Biochemist: The target is a bacterial HPt domain-containing protein: MTIRECYDAMGGNYADVEGRLRTEERIKKFVLRVLNDSSYELLCKSIEDRNMPEAFRAAHTIKGICQNLSLDRLYESSNNLAELLRNKEDYSADLEPVLEKVKEDYQVTIDCIKQLD

The starting nanobody, numbered sequentially along its chain, is: EVQLVESGGGLVQAGGSLRLFCAASGFNMNNYIIAWLRQAPGKRREWVADILGDGSAAYADSVKDRFTISRDNAKNTVSLQMNSLKPEDTAIYFCARKYLFSGDYGVPVSKEYDYWGQGTQVTVSS

A model of the two together, with the target as the first chain:
């Protein structure tokens, strides 16, 4: 799978990230680093542990990564979750549909990146 | 205080060479894309080349194979070696920085340059 095909499949904006990073080599290098980022695991664990401040930081980190790499699909869901969690101290079941969207978008993103040549 | 100071500009005959320097201070260059841009009289500022903290370089098509961007970590400088200069290379050359994704706590990458040097004039005579 080419990096352009990968961006299409994961709902990213390749033209936007190319304007920022200039070369396919750079874009591919930074996108592959997402596979080694621990923020998603931290998000899931933090919500399981009801550590809502930690969950916010993790969601905010995922959002930032997506913003930097123009991963628009995962950006939208992680931003929605981050805003829901902002300044929250306690768990609320209202977060679960929003978290589920993040999990779905993250899985699509990771599966696409793993198929890069 | 953040500073970018360009030097090395001047007058040179077509086919000649110049080396520009950008001295950086007040920030960690590894967290930024450092770029050279130029503005010819009556034209819009255009991107020429840039370099990442790991040394990865990229060039505009118009200068590829003639210009080389490099960094010197000991001197905290970025340089632009300009060979085979043409009259159309005449411009004010600016050093600028753009925040590069750090990976720490999701700091957003800037789409715009947030600091510019004062520029250095390059004039290429025919």
């Amino acid at each position: 799978m080419t990096i352009r095909e990968c961006y299409d499949a994961m709902g990213g904006n390749y033209a936007d990230v190319e304007g920022r990073l200039r070369t396919e080599e750079r874009i591919k290098k930074f996108v592959l680093r997402v596979l080694n980022d621990s923020s998603y695991e931290l998000l899931c664990k933090s919500i399981e542990d009801r550590n809502m401040p930690e969950a916010f930081r993790a969601a905010h980190t995922i959002k930032g990564i997506c913003q930097n790499l123009s991963l628009d699909r995962l950006y939208e869901s992680s931003n929605n979750l981050a805003e829901l969690l902002r300044n929250k101290e306690d768990y609320s079941a209202d977060l679960e549909p929003v978290l589920e969207k993040v999990k779905e978008d993250y899985q699509v993103t990771i599966d696409c990146i793993k198929q890069l040549d | 205080e953040v500073q970018l100071v360009e030097s090395g500009g001047g007058l040179v005959q077509a086919g000649g060479s110049l080396r520009l320097f950008c001295a950086a201070s007040g920030f960690n260059m590894n967290n930024y894309i450092i770029a050279w841009l130029r503005q010819a009289p009556g034209k819009r500022r255009e991107w020429v080349a840039d370099i990442l903290g790991d040394g990865s370089a990229a060039y505009a098509d118009s200068v590829k194979d003639r210009f080389t961007i490099s960094r010197d970590n000991a001197k905290n400088t970025v340089s632009l070696q300009m060979n085979s200069l043409k009259p159309e290379d005449t411009a004010i050359y600016f050093c600028a920085r753009k925040y590069l994704f750090s990976g720490d706590y999701g700091v957003p990458v800037s789409k715009e340059y947030d600091y510019w040097g004062q520029g250095t004039q390059v004039t290429v005579s025919s």

Structural biologist: All structures and binding changes here come from a computational model's assessment of each variant, not from measurement.

Biochemist: The first round puts I51Y in the binder's CDR2, and L100P and F101Q in CDR3. What happens?

Structural biologist: Predicted affinity decreases sharply. Originally, binder L100 rests against target F30 and F101 against target N68, while I51 only grazes target R26. The variant cannot be placed reliably, so its contacts are unknown. Losing hydrophobic surface or constraining the loop with proline could be responsible. The starting design remains the current lead.

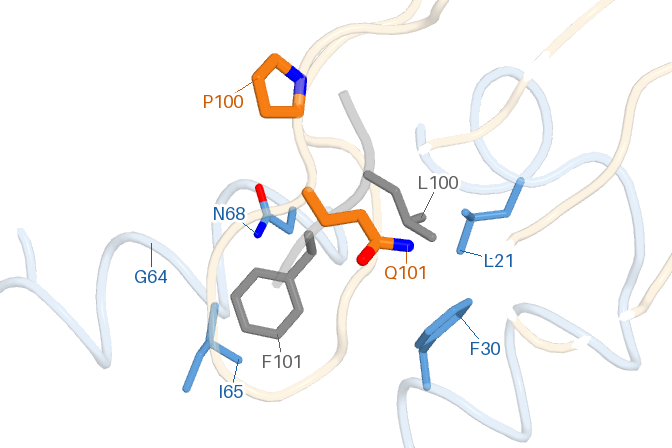
F101Q and L100P are overlaid on the earlier pose near target F30 and N68, with old side chains gray, new ones orange and target residues blue. The close-ups each come from a single predicted structure, whose polar contacts are dashed; some don't hold up in repeat predictions, and the text doesn't count them.

Biochemist: What about S56D in CDR2, with Y105G and P108I in CDR3?

Structural biologist: This variant is predicted to bind more tightly and becomes the current lead. Binder D56 keeps serine's backbone hydrogen bond to target R26 and adds salt bridges to R26 and K29, a natural match for that basic patch. G105 and I108 give up packing against target R57 and Q67, respectively. Elsewhere, binder V107 settles against target F30 and S102 hydrogen-bonds to target R33, although D50 loses its salt bridge to target R22. No single mutation can take the credit.

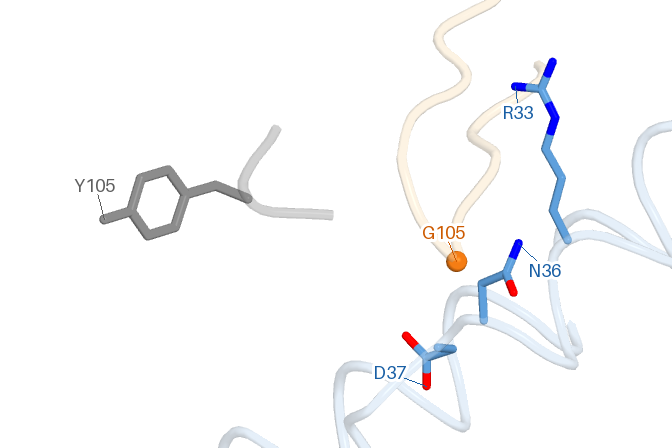
Y105G is shown near target R33, N36 and D37, with the old binder overlaid on the new pose.

Biochemist: How do M29F in CDR1 and V107L and I108G in CDR3 fare?

Structural biologist: They underperform in silico. Binder V107 packs against target F30 and L69 and makes a backbone hydrogen bond to N68, whereas leucine only skims the surface. Position 29 has no stable contact either way, and 108 stays marginal. Leucine may fit less well, or glycine may loosen the loop.

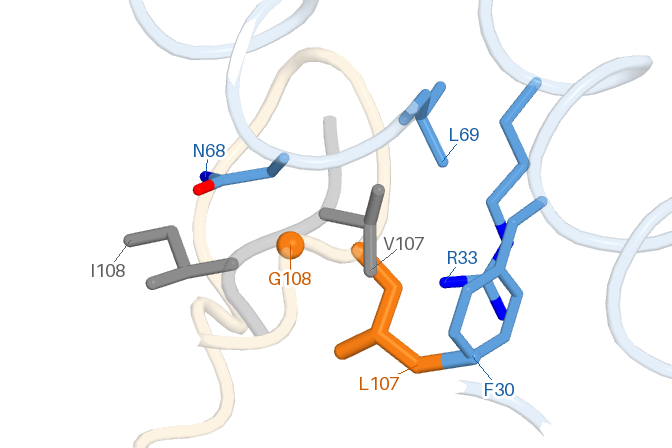
V107L and I108G appear beside target F30, R33, N68 and L69.

Biochemist: And A58W in CDR2, with S102E and Y113K in CDR3?

Structural biologist: The predicted effect is strongly negative, and no dependable pose emerges. In the current lead, binder S102 contacts target F30 and R33, while A58 and Y113 lightly touch target R22. Tryptophan might crowd that spot and lysine might repel the arginine, but both are inferences.

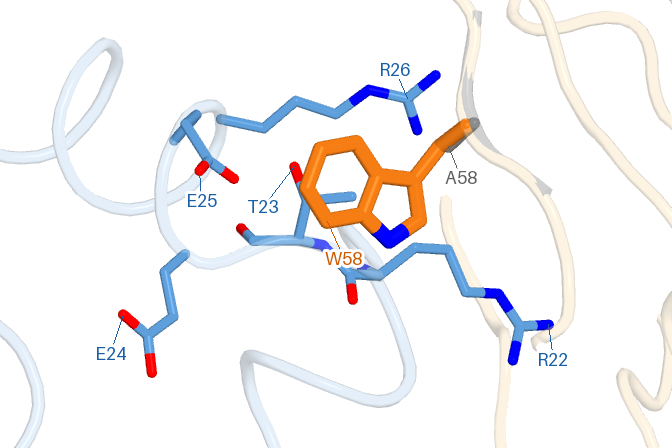
A58W is overlaid on the earlier pose beside target R22, T23 and R26.

Biochemist: What does K98R in CDR3 do alone?

Structural biologist: Predicted affinity is essentially unchanged, so the mutation is not kept. Lysine hydrogen-bonds to the backbone of target R20. Arginine also reaches the backbone of target G19 and lies against R20, but still holds a positive charge near target R22. Extra contacts need not bring a gain.

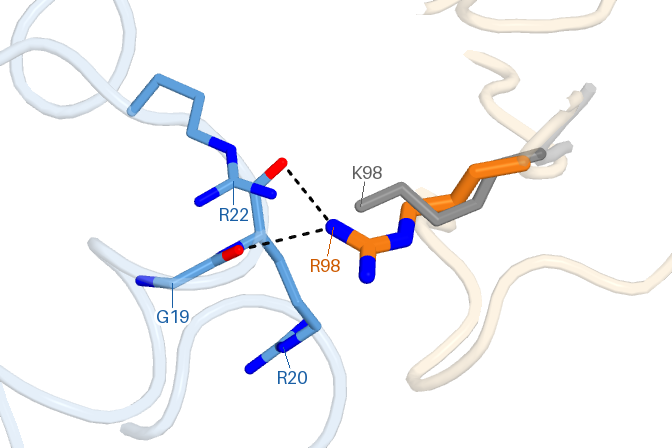
K98R is shown with target G19, R20 and R22.

Biochemist: Suppose K98R comes with D56S in CDR2 and V109Y in CDR3?

Structural biologist: The predicted effect is about neutral, and the current lead stays. Binder S56 gives up the salt bridges to target R26 and K29. Y109 covers target R20, L21 and N68 as valine does, adding a hydrogen bond to R20, while R98 keeps the bond to that residue's backbone. Binder D50 also regains target R22, so gains and losses may cancel.

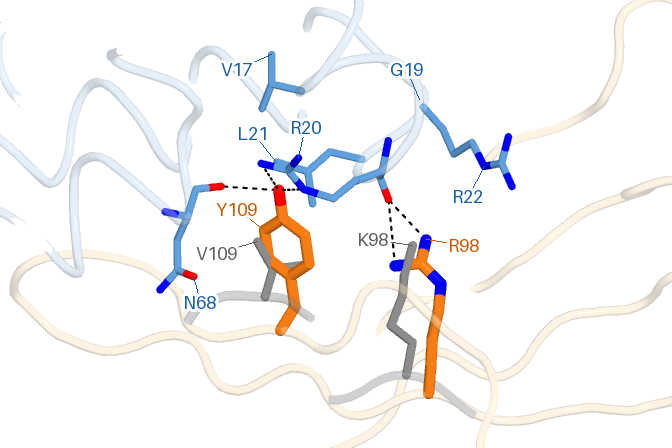
V109Y and K98R appear among target R20, L21, R22 and N68.

Biochemist: And K98R with G103Q and D104S, all in CDR3?

Structural biologist: Predicted affinity increases, and all three carry forward in the current lead. Binder R98 again bonds to the backbone of target G19 and R20. Q103 makes a backbone hydrogen bond to target R33, which glycine only brushes, and S104 just reaches R33, where aspartate has no lasting contact. Since K98R alone is neutral, the gain probably involves the other mutations, perhaps together with it.

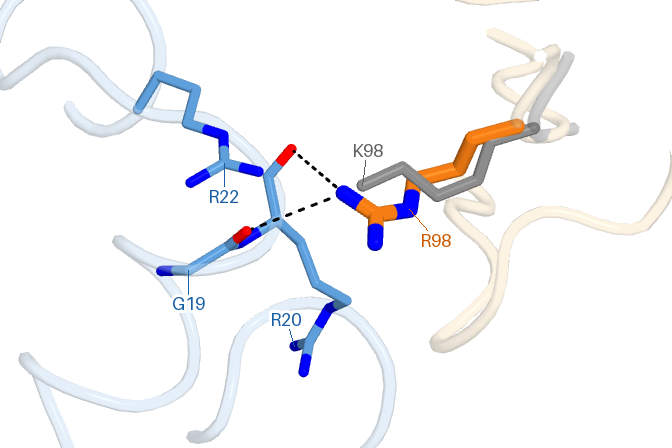
K98R is drawn beside target G19, R20 and R22.

Biochemist: What comes of S102V, in the same loop?

Structural biologist: It is predicted to boost binding and joins the current lead. Binder S102 by now makes only glancing contact with target F30 and R33, whereas valine packs against both. Its branched, nonpolar side chain plausibly suits the aromatic ring and the arginine's aliphatic stem. Salt bridges also return between binder D50 and target R22, and between binder K111 and target D16.

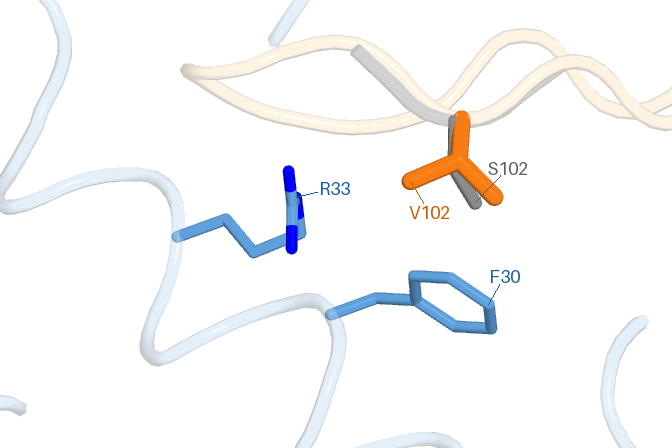
S102V is shown with target F30 and R33.

Biochemist: How about S104G, G105L and I108L, also in CDR3?

Structural biologist: That variant is predicted to bind far more weakly. Binder G104 gains a backbone hydrogen bond to target R33, L105 presses against target N36 and D37, and 108 stays peripheral. However, binder V102 and Q103 lose their hold on R33, and V107 leaves target L69. Replacing glycine with bulky leucine may displace the loop.

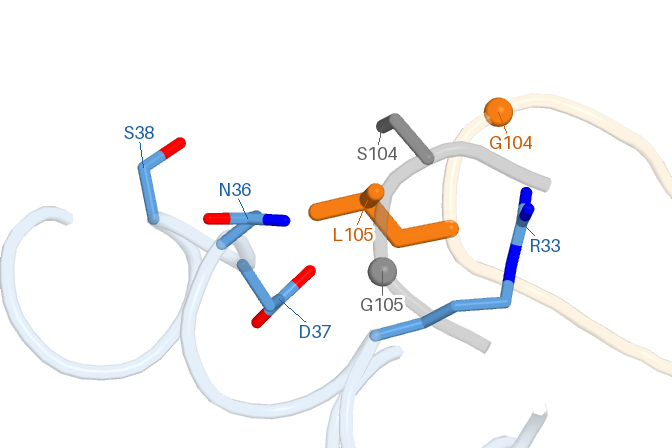
G105L and S104G appear near target R33, N36 and D37.

Biochemist: What follows from A58Q in CDR2, with S104N and V109Y in CDR3?

Structural biologist: Predicted affinity decreases steeply. Binder Q58 hydrogen-bonds to target T23 and the L21 backbone, in an area alanine hardly reaches. Y109 adds a hydrogen bond to target R20 and packing against F30, while 104 remains at the margin. Meanwhile, binder D50 loses target R22 and V102 loses F30, so the new contacts may come at the expense of more useful ones.

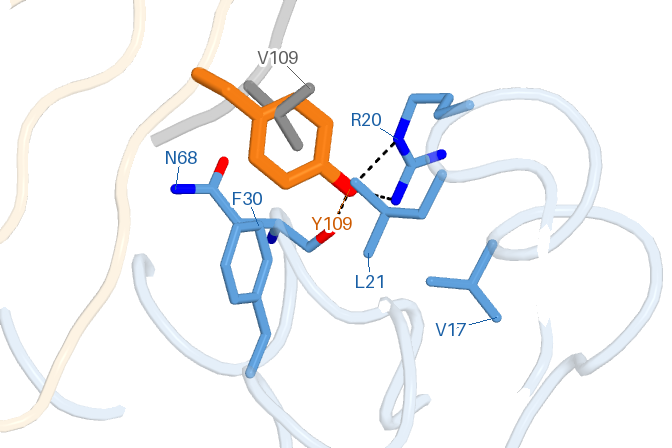
V109Y is shown among target R20, L21, F30 and N68.

Biochemist: And G105D by itself, in CDR3?

Structural biologist: It performs about the same in silico and is not adopted. Glycine only skirts the target, while aspartate lies against target D37 and I65. Repulsion from D37 may offset the added packing.

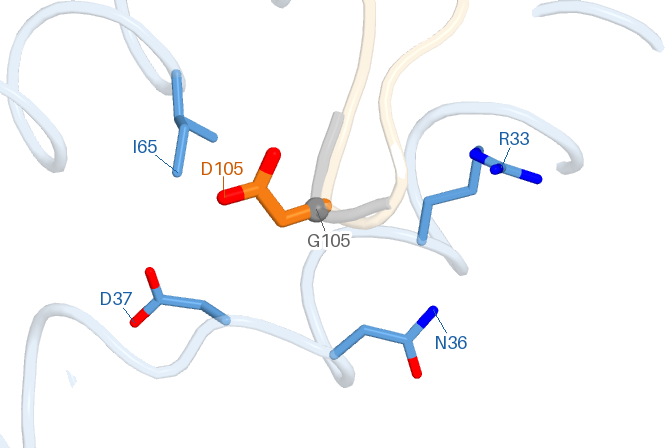
G105D is drawn with target R33, N36, D37 and I65.

Biochemist: What if CDR3 takes R98S, G105R and I108D?

Structural biologist: They are predicted to diminish binding greatly, leaving no trustworthy pose. Serine is probably too short to replace binder R98 against target R20. The other mutations put charges at lightly contacting positions, 105 near target R33 and D37, and 108 near target N68. Their contributions cannot be separated.

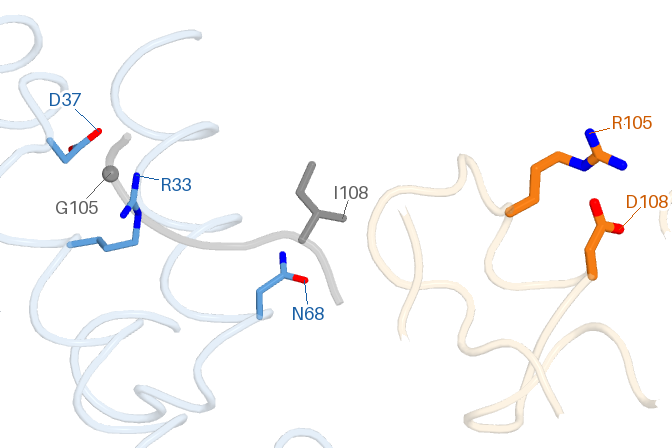
G105R and I108D are overlaid on the earlier pose near target R33, D37 and N68.

Biochemist: How does a round with L52I in CDR2 and I108G and S110A in CDR3 go?

Structural biologist: It underperforms badly in silico. Binder L52 lies against target R26 and F30, while isoleucine keeps only F30. Positions 108 and 110 have little contact before or after, yet binder V102 comes away from target F30 and R33. That suggests a change in the shape of CDR3.

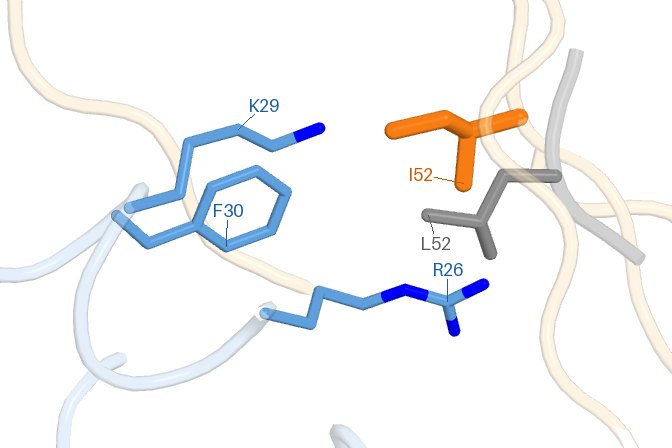
L52I appears beside target R26, K29 and F30.

Biochemist: What about L52I alone?

Structural biologist: Predicted affinity holds roughly steady, and the current lead keeps leucine. Isoleucine again loses target R26 and retains F30. The previous round's drop therefore seems to require I108G, S110A or both, possibly in combination with L52I.

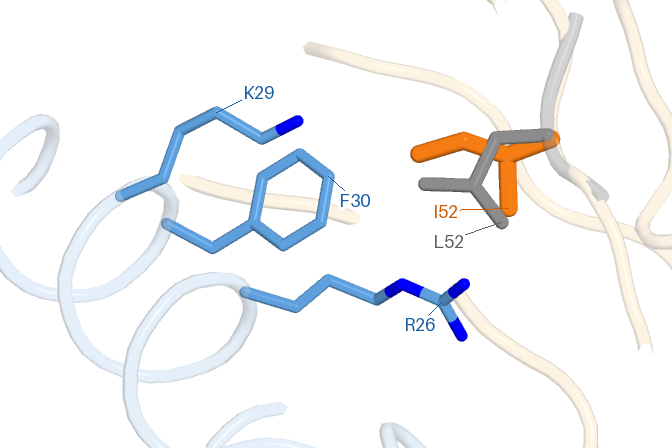
The single mutation L52I is shown with target R26, K29 and F30.

Biochemist: And I33D in CDR1, with D54E and A57W in CDR2?

Structural biologist: Their predicted effect is very negative. Binder D54 forms a salt bridge with target K29, which glutamate fails to keep despite its identical charge. Binder position 33 loses a faint contact with target R20, and 57 still only grazes target R26. Binder D56 also loses its backbone hydrogen bond to R26, so CDR2 may sit differently.

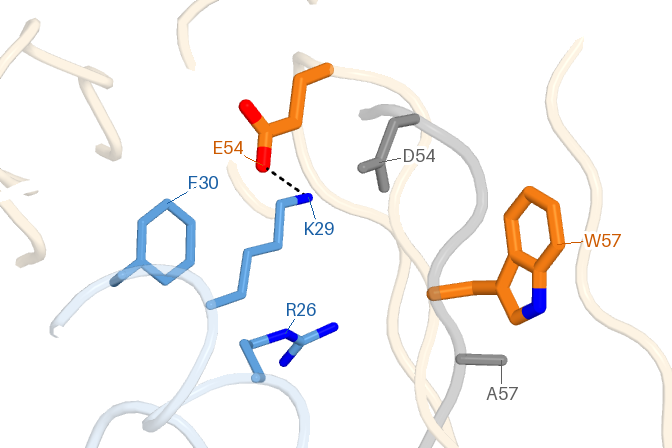
D54E and A57W are drawn near target R26, K29 and F30.

Biochemist: What do L52D and A58W in CDR2 do alongside V102D in CDR3?

Structural biologist: The variant is predicted to bind much more weakly, and its placement is uncertain. Binder L52 and V102 both cover target F30, and burying carboxylates against that ring would probably be costly, even with arginines nearby. A58W again adds bulk near target R22 and T23, though it is never tried alone.

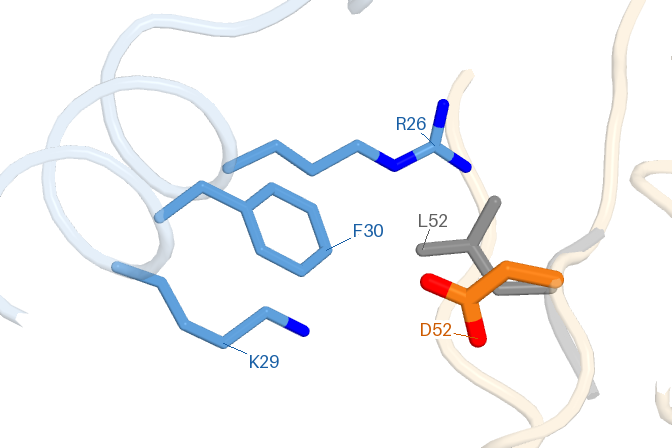
L52D is overlaid on the earlier pose beside target R26, K29 and F30.

Biochemist: How does D50Y in CDR2 fare?

Structural biologist: Predicted affinity decreases drastically. Binder D50 forms salt bridges with target R22 and R26, and with tyrosine there is no reliable pose. This mutation alone accounts for the drop, presumably through lost charge, added bulk or both.

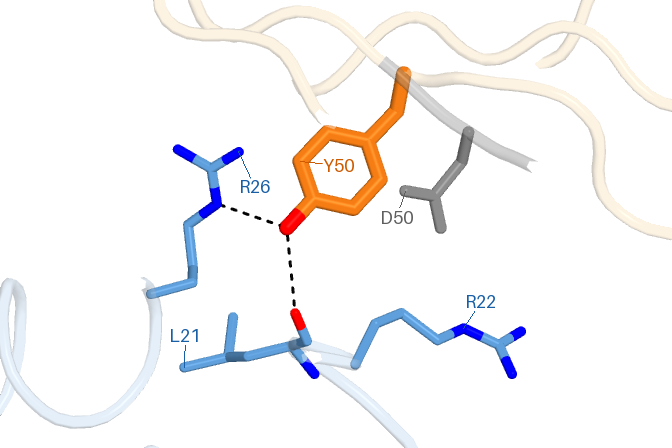
D50Y is shown with target L21, R22 and R26.

Biochemist: Which design comes out best overall?

Structural biologist: The one carrying S56D, K98R, S102V, G103Q, D104S, Y105G and P108I. It far outperforms the starting nanobody in silico, and its interface is confidently predicted.

Its sequence is: EVQLVESGGGLVQAGGSLRLFCAASGFNMNNYIIAWLRQAPGKRREWVADILGDGDAAYADSVKDRFTISRDNAKNTVSLQMNSLKPEDTAIYFCARRYLFVQSGGVIVSKEYDYWGQGTQVTVSS

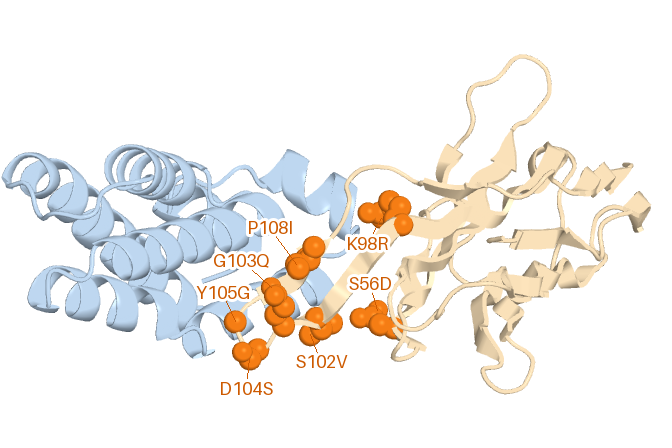
The whole complex shows the target in pale blue and the binder in pale orange, with side chains that differ from the start as orange spheres.

Biochemist: So what does this target want from a binder?

Structural biologist: The predictions favor short acidic side chains in CDR2, with binder D50, D54 and D56 facing target R22, R26 and K29. The evidence is most direct for D50. Framework W47 and CDR3 Y113 also engage R22.

Beside that charged patch, they favor nonpolar cover for target F30 from binder L52, L100, V102 and V107. Valine at 102 is the one gain isolated by a single mutation, and isoleucine is tolerated at 52. Binder R98, V109 and K111 gather around target R20, with K111 pairing with target D16, while Q103 and V109 make backbone hydrogen bonds to target R33 and N68, respectively.

The predictions disfavor tyrosine at binder position 50. More tentatively, because these mutations come in groups, they disfavor acids against target F30, larger residues at binder position 58, and changes likely to reshape CDR3, such as proline at 100 or glycine at 108.